The target was the archaeal large ribosomal subunit protein uL24.

Target sequence: MKKTTSQQARKQRKWRANAPLHKRQKMVSAPLSEEIKKKYKRNALPVRKKDTVKIMRGNMRGHTGEVVRVDLKTLKIFVHGVTAKKADGKDKERPIDPSNVQIIELSEEDKKRREVLSRKLEAK

Starting minibinder sequence: DEEEREFARLGREIERLLERLIEVDPDEAYNYFMFVIEEAEEGGMSVEQMRRLVRMMREALRRHQ

Predicted starting complex, target first:
């Protein structure tokens, strides 16, 4: 039995995010593997830290690795094991366009993060 | 109307706060970014929810001063 507001007859207006945020979401999204597409009934999702991705284009094609981070400023992702040598001989993480990868395994860690924020939003 | 103007104001503030957060804590910024997008997909946020989110993001920025 749920106790909620008794004012269900009044419709509350809602904000649906601005176009720039939706564009940024699209730019950080990558296609899902066929197995995941069938399970989640979606073609693509935004790439998240600790997702496992497969490189689909370029000289690292076929490489799989865990996403180390996502850069919202440049709209690039960084994958474990994908580096380029600098002039000084040291390896530097190479930014990857999300459109060039496929998500093959989703991270469970992100679910907990969203729960925390949802609780803070609803707590007061 | 007044509520529509408040939505626009709060939306711009959330975007502004996100840009600032990206510079000091990119991981936390991504968490807020994804939260906003997911809430928008699941029916959106009320004005009151947006005001609370703005406060949460301002506090997050304050912790990095």
């Amino acid at each position: 039995m749920k106790k909620t507001t008794s004012q269900q007859a009044r419709k509350q207006r809602k904000w649906r995010a601005n176009a720039p945020l939706h564009k940024r979401q699209k730019m950080v999204s990558a296609p899902l593997s066929e197995e995941i597409k069938k399970k989640y009934k979606r073609n693509a999702l935004p790439v998240r830290k600790k997702d496992t991705v497969k490189i689909m284009r370029g000289n690292m094609r076929g490489h799989t690795g865990e996403v180390v981070r996502v850069d919202l400023k440049t709209l690039k992702i960084f994958v474990h094991g994908v580096t380029a040598k600098k002039a000084d001989g040291k390896d530097k993480e190479r930014p990857i366009d999300p459109s060039n990868v496929q998500i093959i395994e989703l991270s469970e860690e992100d679910k907990k993060r969203r729960e925390v924020l949802s609780r803070k939003l609803e707590a007061k | 109307d007044e509520e529509e103007r408040e939505f626009a104001r709060l939306g711009r503030e959330i975007e502004r706060l996100l840009e600032r957060l990206i510079e000091v804590d990119p991981d936390e910024a991504y968490n807020y970014f994804m939260f906003v997008i997911e809430e928008a997909e699941e029916g959106g946020m009320s004005v009151e929810q947006m005001r609370r989110l703005v406060r949460m993001m301002r506090e997050a920025l304050r912790r990095h001063q």

Every structure and outcome here was computed, and none was confirmed by experiment.

## Candidate 1: E15P

The swap E15P, in the binder's first helix, was predicted to be harmful. Glu15 had made a hydrogen bond to the target's Asn18 and rested against both Asn18 and Leu21. Proline kept only Leu21, and farther away the binder's Gln49 lost the target's Leu121 and Glu122. Proline cannot make that side-chain hydrogen bond and also tends to distort a helix, so either could have contributed. The starting design stayed in place.

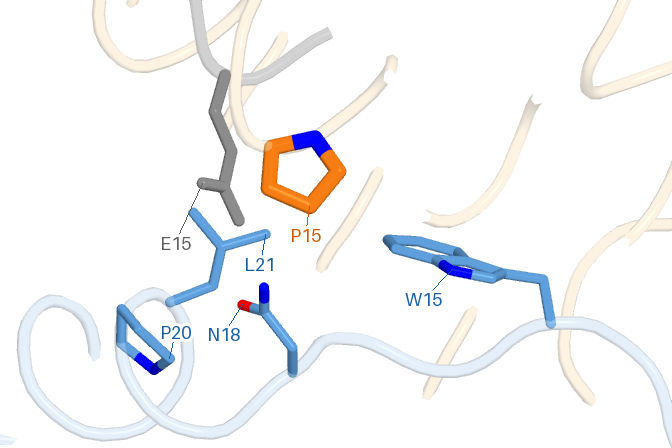
E15P is shown with the old side chain in gray, the new one in orange, and the target's Trp15, Asn18, Pro20 and Leu21 in blue. These views use one predicted model apiece and draw its polar contacts as dashes; the text counts only contacts that most of the models share.

## Candidate 2: A29Q

In the second helix, A29Q was predicted to be very harmful. Ala29 had only grazed the target's Leu72, and with glutamine there the binder could not be placed reliably on the target. So slight a contact explained little, though the longer, polar side chain may have lacked room within the binder's own fold.

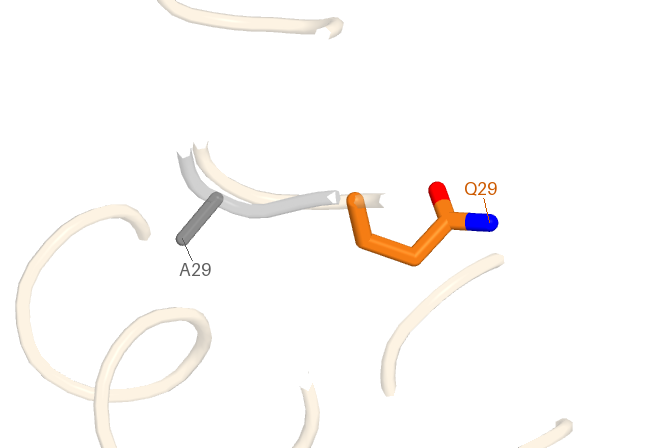
A29Q is shown with the variant laid onto the earlier design's pose, and no target residue is near enough to be drawn.

## Candidate 3: L18E

The prediction for L18E, back in the first helix, was that it would be harmful. Leu18 had lightly brushed the target's Leu21 and Arg24. Glutamate might have paired with that arginine, but it found no lasting partner. The binder's Glu15 also lost its packing against Asn18 and Leu21, and its Phe33 came away from Gln25. The leucine probably served as a hydrophobic support for neighbors that did more of the touching.

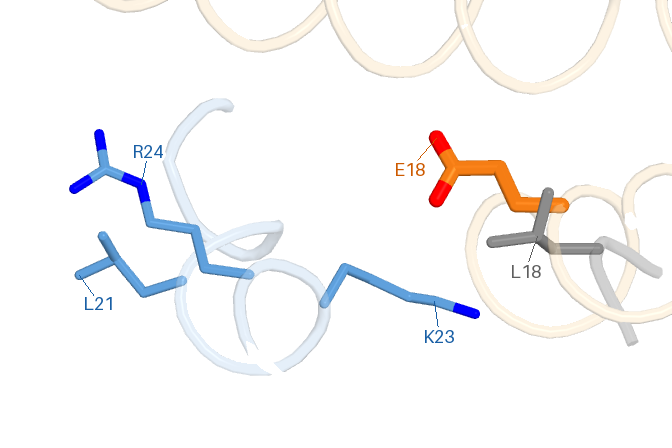
L18E is shown beside the target's Leu21, Lys23 and Arg24.

## Candidate 4: E39A

Trimming a second-helix side chain with E39A was also predicted to be harmful. Glu39 had formed a salt bridge with Arg114, on a helix near the target's C-terminus, whereas alanine made no consistent contact. The binder's Glu42 lost its bridge to the same arginine, although its Asp27 gained one with Arg113. This basic patch seemed to prefer a side chain with reach and polarity.

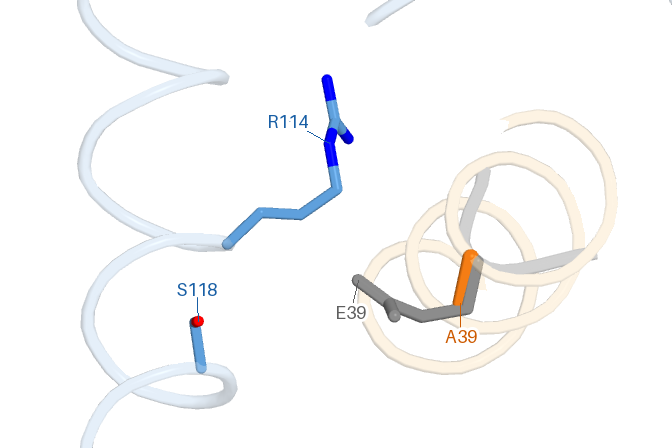
E39A is shown with the target's Arg114 and Ser118.

## Candidate 5: Y30I

Next came Y30I, which was predicted to be severely harmful. From the second helix, Tyr30 had lain against the target's Arg48, Val70 and Leu72 while hydrogen bonding to the backbone of Val47. With isoleucine, no trustworthy arrangement of the complex emerged. Isoleucine is hydrophobic too, but it has neither the broad ring nor the hydroxyl, and that combination likely made tyrosine an anchor.

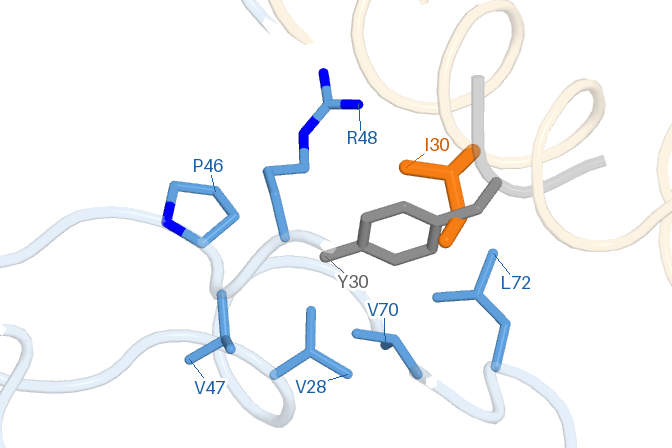
Y30I is shown among the target's Val28, Pro46, Val47, Arg48, Val70 and Leu72.

## Candidate 6: S46D

S46D, in the loop between the binder's second and third helices, was predicted to be very harmful. Ser46 had sat against the target's Gln12, and aspartate left the binder's position uncertain. The contacts did not explain this. With the target's Arg13 and Lys14 nearby, a negative charge might have looked attractive, but opposite charges alone were evidently a poor guide.

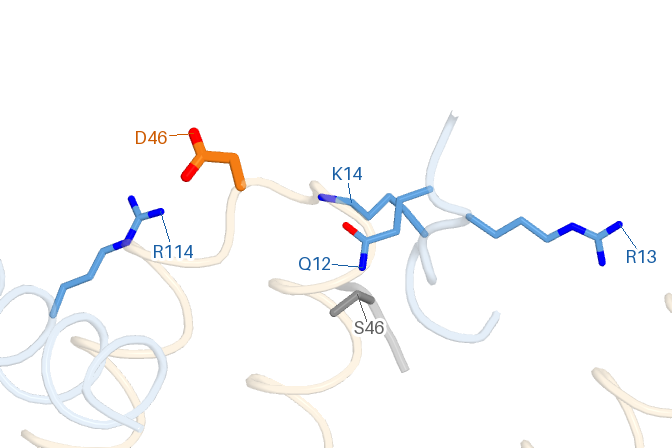
S46D is shown with the variant laid onto the earlier design's pose, alongside the target's Gln12, Arg13, Lys14 and Arg114.

## Candidate 7: E19F

Putting an aromatic ring on the first helix with E19F was predicted to be harmful. Glu19 had made a salt bridge with the target's Arg24. Phenylalanine leaned on Arg24 and Lys73 instead, while the binder's Glu15 lost its hold on Asn18 and Leu21. Packing against those long basic side chains apparently did not repay the loss of the charge pair and the neighboring contacts.

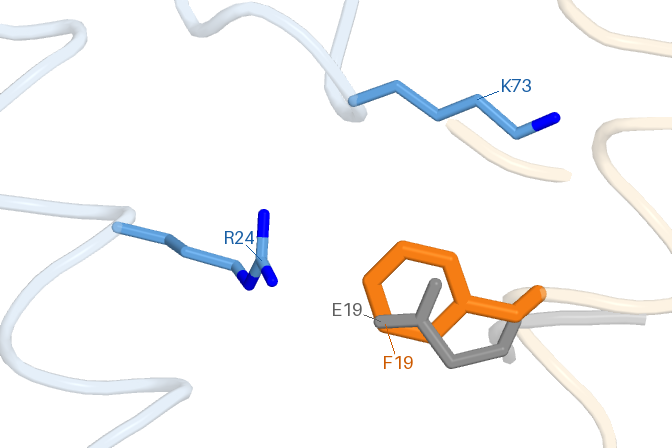
E19F is shown next to the target's Arg24 and Lys73.

## Candidate 8: M45L

The loop swap M45L was predicted to be helpful. Like methionine, leucine packed against the target's Trp15 and made a backbone-to-backbone hydrogen bond with it. The visible gain lay elsewhere, as the binder's Met34 reached the target's Arg48. The contacts left the cause unclear, though a compact, less flexible hydrophobic side chain may have steadied the loop. This became the best design so far, and Leu45 was carried forward.

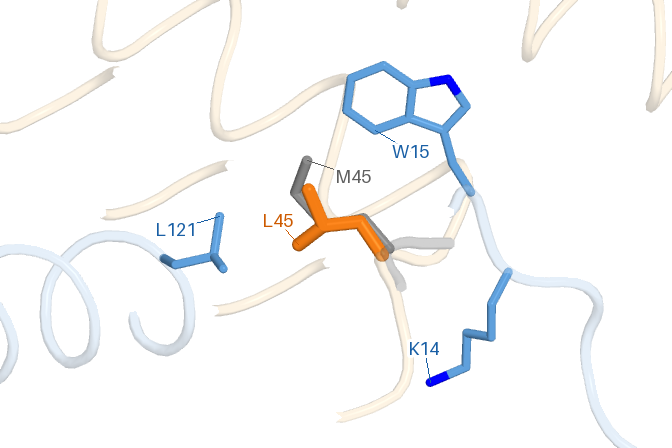
M45L is shown with the target's Lys14, Trp15 and Leu121.

## Candidate 9: F35L

Added to that design, F35L in the second helix was predicted to be helpful as well. Phe35 had covered Arg114, Leu117, Ser118 and Leu121 along the target's C-terminal helix, and leucine kept all but Leu121. Around it, the binder's Asn31 met Leu117, its Met34 met Arg114, and its Glu39 traded the Arg114 salt bridge for a hydrogen bond to Ser118.

The binder's Glu38 was also no longer close to the like-charged Asp110, although its Ala40 lost a backbone hydrogen bond to Arg16. The smaller side chain plausibly let the helices settle together more comfortably. Leu35 joined Leu45 in the best design so far.

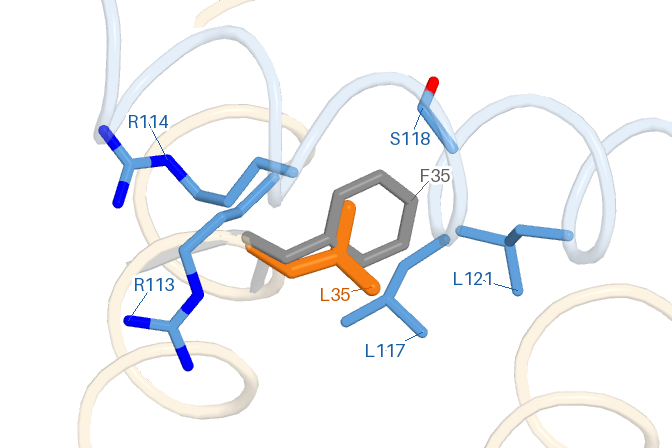
F35L is shown against the target's Arg113, Arg114, Leu117, Ser118 and Leu121.

## Candidate 10: S46T

S46T was predicted to be harmless, leaving the design about level with the best so far. The loop's serine had by now only skimmed the target's Gln12, Arg13 and Lys14, and threonine made fuller contact with Gln12 and Lys14. Taken with the aspartate result, this suggested that a small, neutral hydroxyl side chain suited the spot. The extra contact brought no advantage, so serine stayed.

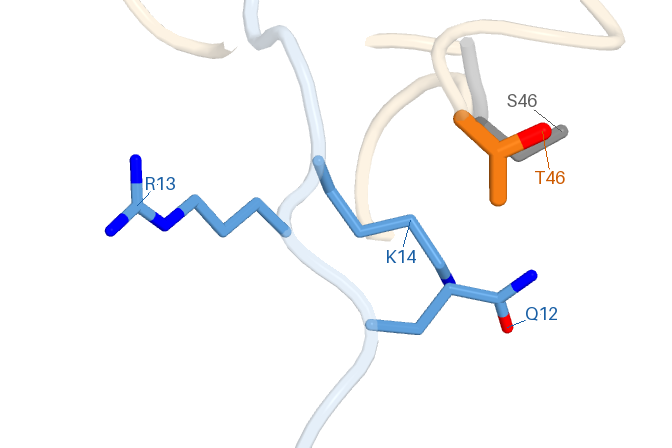
S46T is shown near the target's Gln12, Arg13 and Lys14.

## Candidate 11: G11S

For G11S, in the first helix, the predicted effect was harmful. Gly11 had scarcely reached the target's Trp15 and Asn18, whereas serine pressed against Trp15 and hydrogen bonded to Asn18. However, the binder's Asp1 and Glu3 lost their salt bridges to Arg13, and its Glu15 lost Leu21. Even a small side chain may have nudged the helix out of its close fit against this target loop.

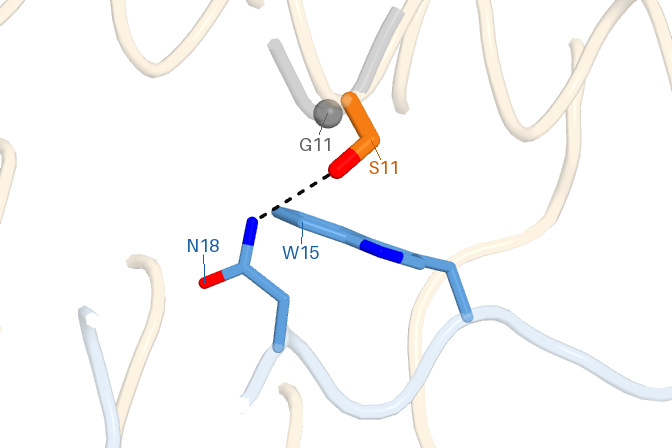
G11S is shown with the target's Trp15 and Asn18.

## Candidate 12: E15R

Reversing a charge with E15R was predicted to be strongly harmful. In the best design so far, Glu15 hydrogen bonded to the target's Asn18 and touched Pro20 and Leu21. Arginine kept only Leu21. The binder's Ala40 and Leu45 gained packing on Trp15, but its Ile14 lost that tryptophan and its Asn31 lost Arg113 and Leu117. As with proline, the bond to Asn18 vanished, and a long positive side chain was probably unwelcome on so basic a target.

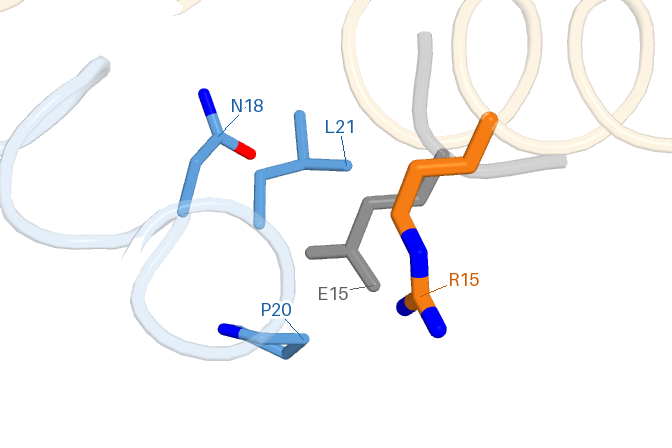
E15R is shown beside the target's Asn18, Pro20 and Leu21.

## Candidate 13: L45F

Enlarging the loop residue with L45F was predicted to be harmful. Phenylalanine packed against the target's Trp15 and Leu121, but the backbone hydrogen bond that Leu45 had made with Trp15 moved to Arg13. The binder's Glu15 rearranged its contacts, and its Asp1 and Asp27 lost salt bridges to Arg13 and Lys49, respectively. The ring seemed to shift how the two loops lined up, an alignment that methionine and leucine had both preserved. Leucine remained.

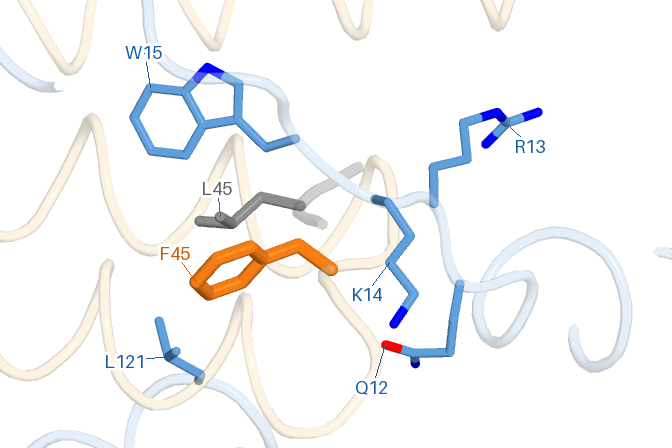
L45F is shown with the target's Gln12, Arg13, Lys14, Trp15 and Leu121.

## Candidate 14: Q49V

In the third helix, Q49V was predicted to be very harmful. Valine touched the target's Leu121 just as glutamine had, and the binder's Leu53 and Phe33 gained contact with Leu121 and Val28, respectively. Yet its Asp1, Glu3 and Phe7 all lost contact with the target's Arg13. The local contacts did not account for so large an effect. Valine's branched shape suits helices poorly and may have altered how the binder's helices sat together.

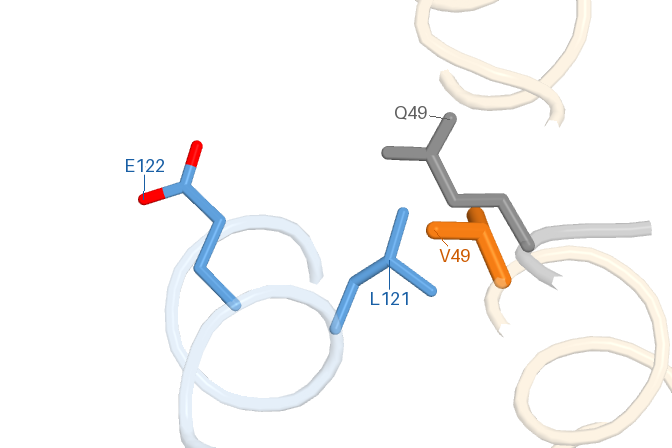
Q49V is shown next to the target's Leu121 and Glu122.

## Candidate 15: V36H

The second-helix swap V36H was predicted to be highly harmful. Val36 had been one of the hydrophobic binder residues gathered around the target's Trp15. With histidine, the complex had no dependable predicted arrangement. A larger, polar ring probably fitted badly in the space next to the tryptophan.

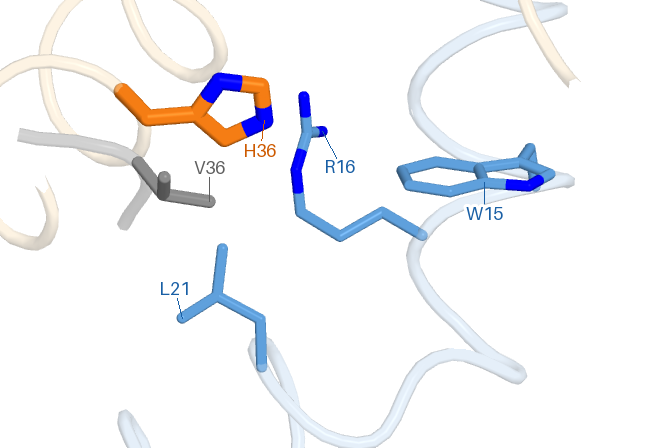
V36H is shown with the target's Trp15, Arg16 and Leu21.

## Candidate 16: E15N

E15N was predicted to be helpful. Asparagine gave up the packing that Glu15 had made against the target's Pro20 and Leu21, but it kept the hydrogen bond to Asn18. Elsewhere, the binder's Glu4 formed a salt bridge with Arg13, its Phe33 reached Val28, and its Arg52 reached Ala123.

Proline and arginine had both kept Leu21 and lost Asn18, so the hydrogen bond appeared to be the more valuable contact. A shorter, neutral amide may have supplied it with a better fit. Asn15 was carried forward with Leu35 and Leu45 as the best design so far.

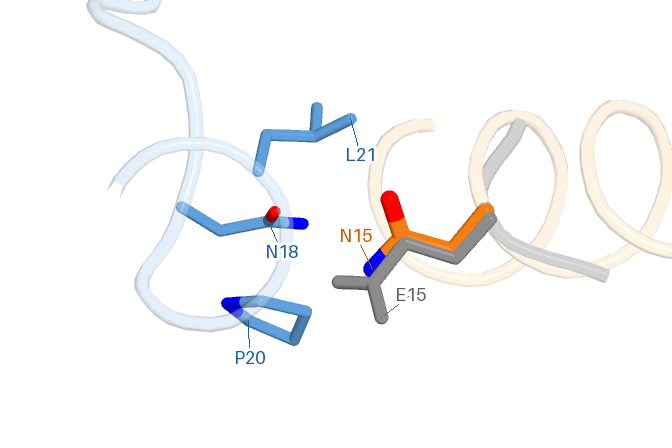
E15N is shown beside the target's Asn18, Pro20 and Leu21.

## Candidate 17: G11S

G11S was tried again, now alongside Asn15, and was predicted to be very harmful. Serine once more turned glycine's faint contacts into packing on the target's Trp15 and a hydrogen bond to Asn18. The binder lost the newly gained links from its Glu4 to Arg13 and from its Arg52 to Ala123. In both settings, local gains came with losses farther away, supporting the idea that this position needed to stay free of a side chain.

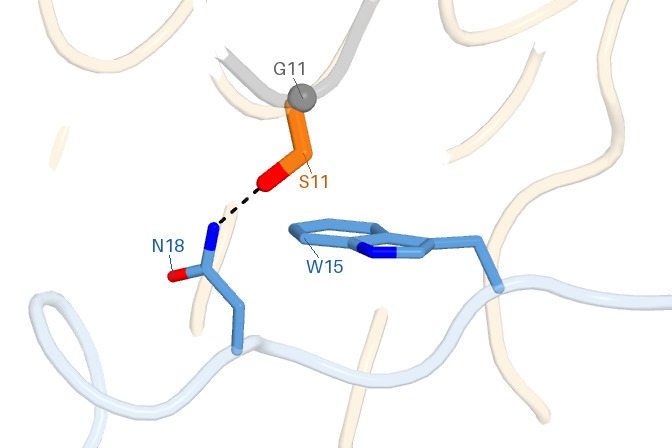
G11S is shown in the Asn15 design with the target's Trp15 and Asn18.

## Candidate 18: F7I

Near the start of the first helix, F7I was predicted to be strongly harmful. Phe7 had stretched across the target's Arg13, Lys14 and Trp15. Isoleucine kept Arg13 and Trp15 but missed Lys14, and the binder's Arg52 again lost Ala123. A flat aromatic ring likely covered this loop in a way that a shorter, branched side chain could not.

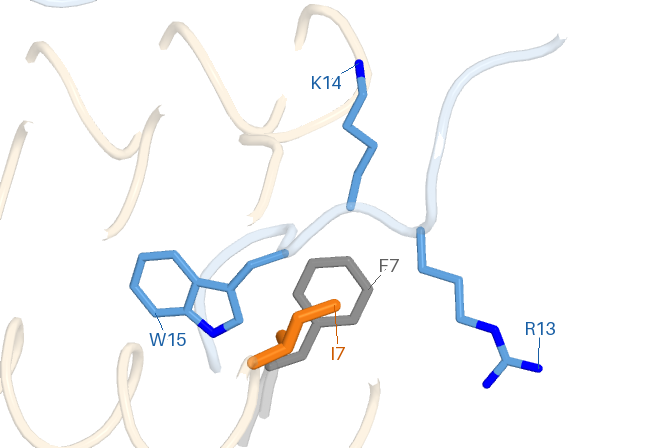
F7I is shown against the target's Arg13, Lys14 and Trp15.

## What the predictions favored

The best design overall was candidate 16, which combined M45L, F35L and E15N. It was predicted to be far better than the start, and its interface was modelled with confidence.

Final sequence: DEEEREFARLGREINRLLERLIEVDPDEAYNYFMLVIEEAEEGGLSVEQMRRLVRMMREALRRHQ

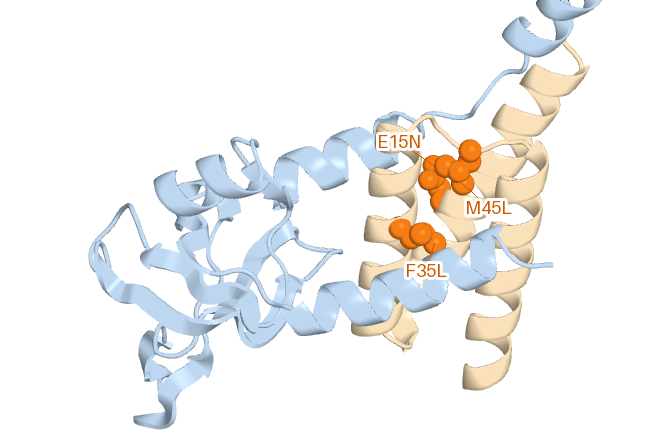
The whole final complex is shown with the target in pale blue, the binder in pale orange, and the side chains that differ from the start as orange spheres.

Around the target's Trp15 loop, the predictions favored a close, largely hydrophobic fit. On the binder, that meant an aromatic ring at position 7, glycine at 11, a small nonpolar side chain at 36, and leucine at 45 with its backbone bonded to Trp15. Position 46 accepted serine or threonine, and position 15 did best with a short, neutral hydrogen-bond partner for the target's Asn18.

Across the rest of the interface, they favored the binder's Tyr30 against the target's Val47, Arg48, Val70 and Leu72, and its Leu35 against Leu117 and Ser118. They also favored keeping the binder's Glu19 opposite Arg24, its Glu39 and Gln49 facing the C-terminal helix, and its Leu18 and Ala29 despite their faint contacts. The binder's Phe33 and Arg52 made broad contacts too, but were never varied.

The changes to avoid, by these predictions, were added bulk at binder positions 11, 29, 36 and 45, isoleucine in place of the rings at 7 and 30, proline or arginine at 15, valine at 49, and new negative charges at 18 or 46. This target seemed to reward modest changes in size and polarity that preserved the fit of the whole interface, more than extra contacts at any single position.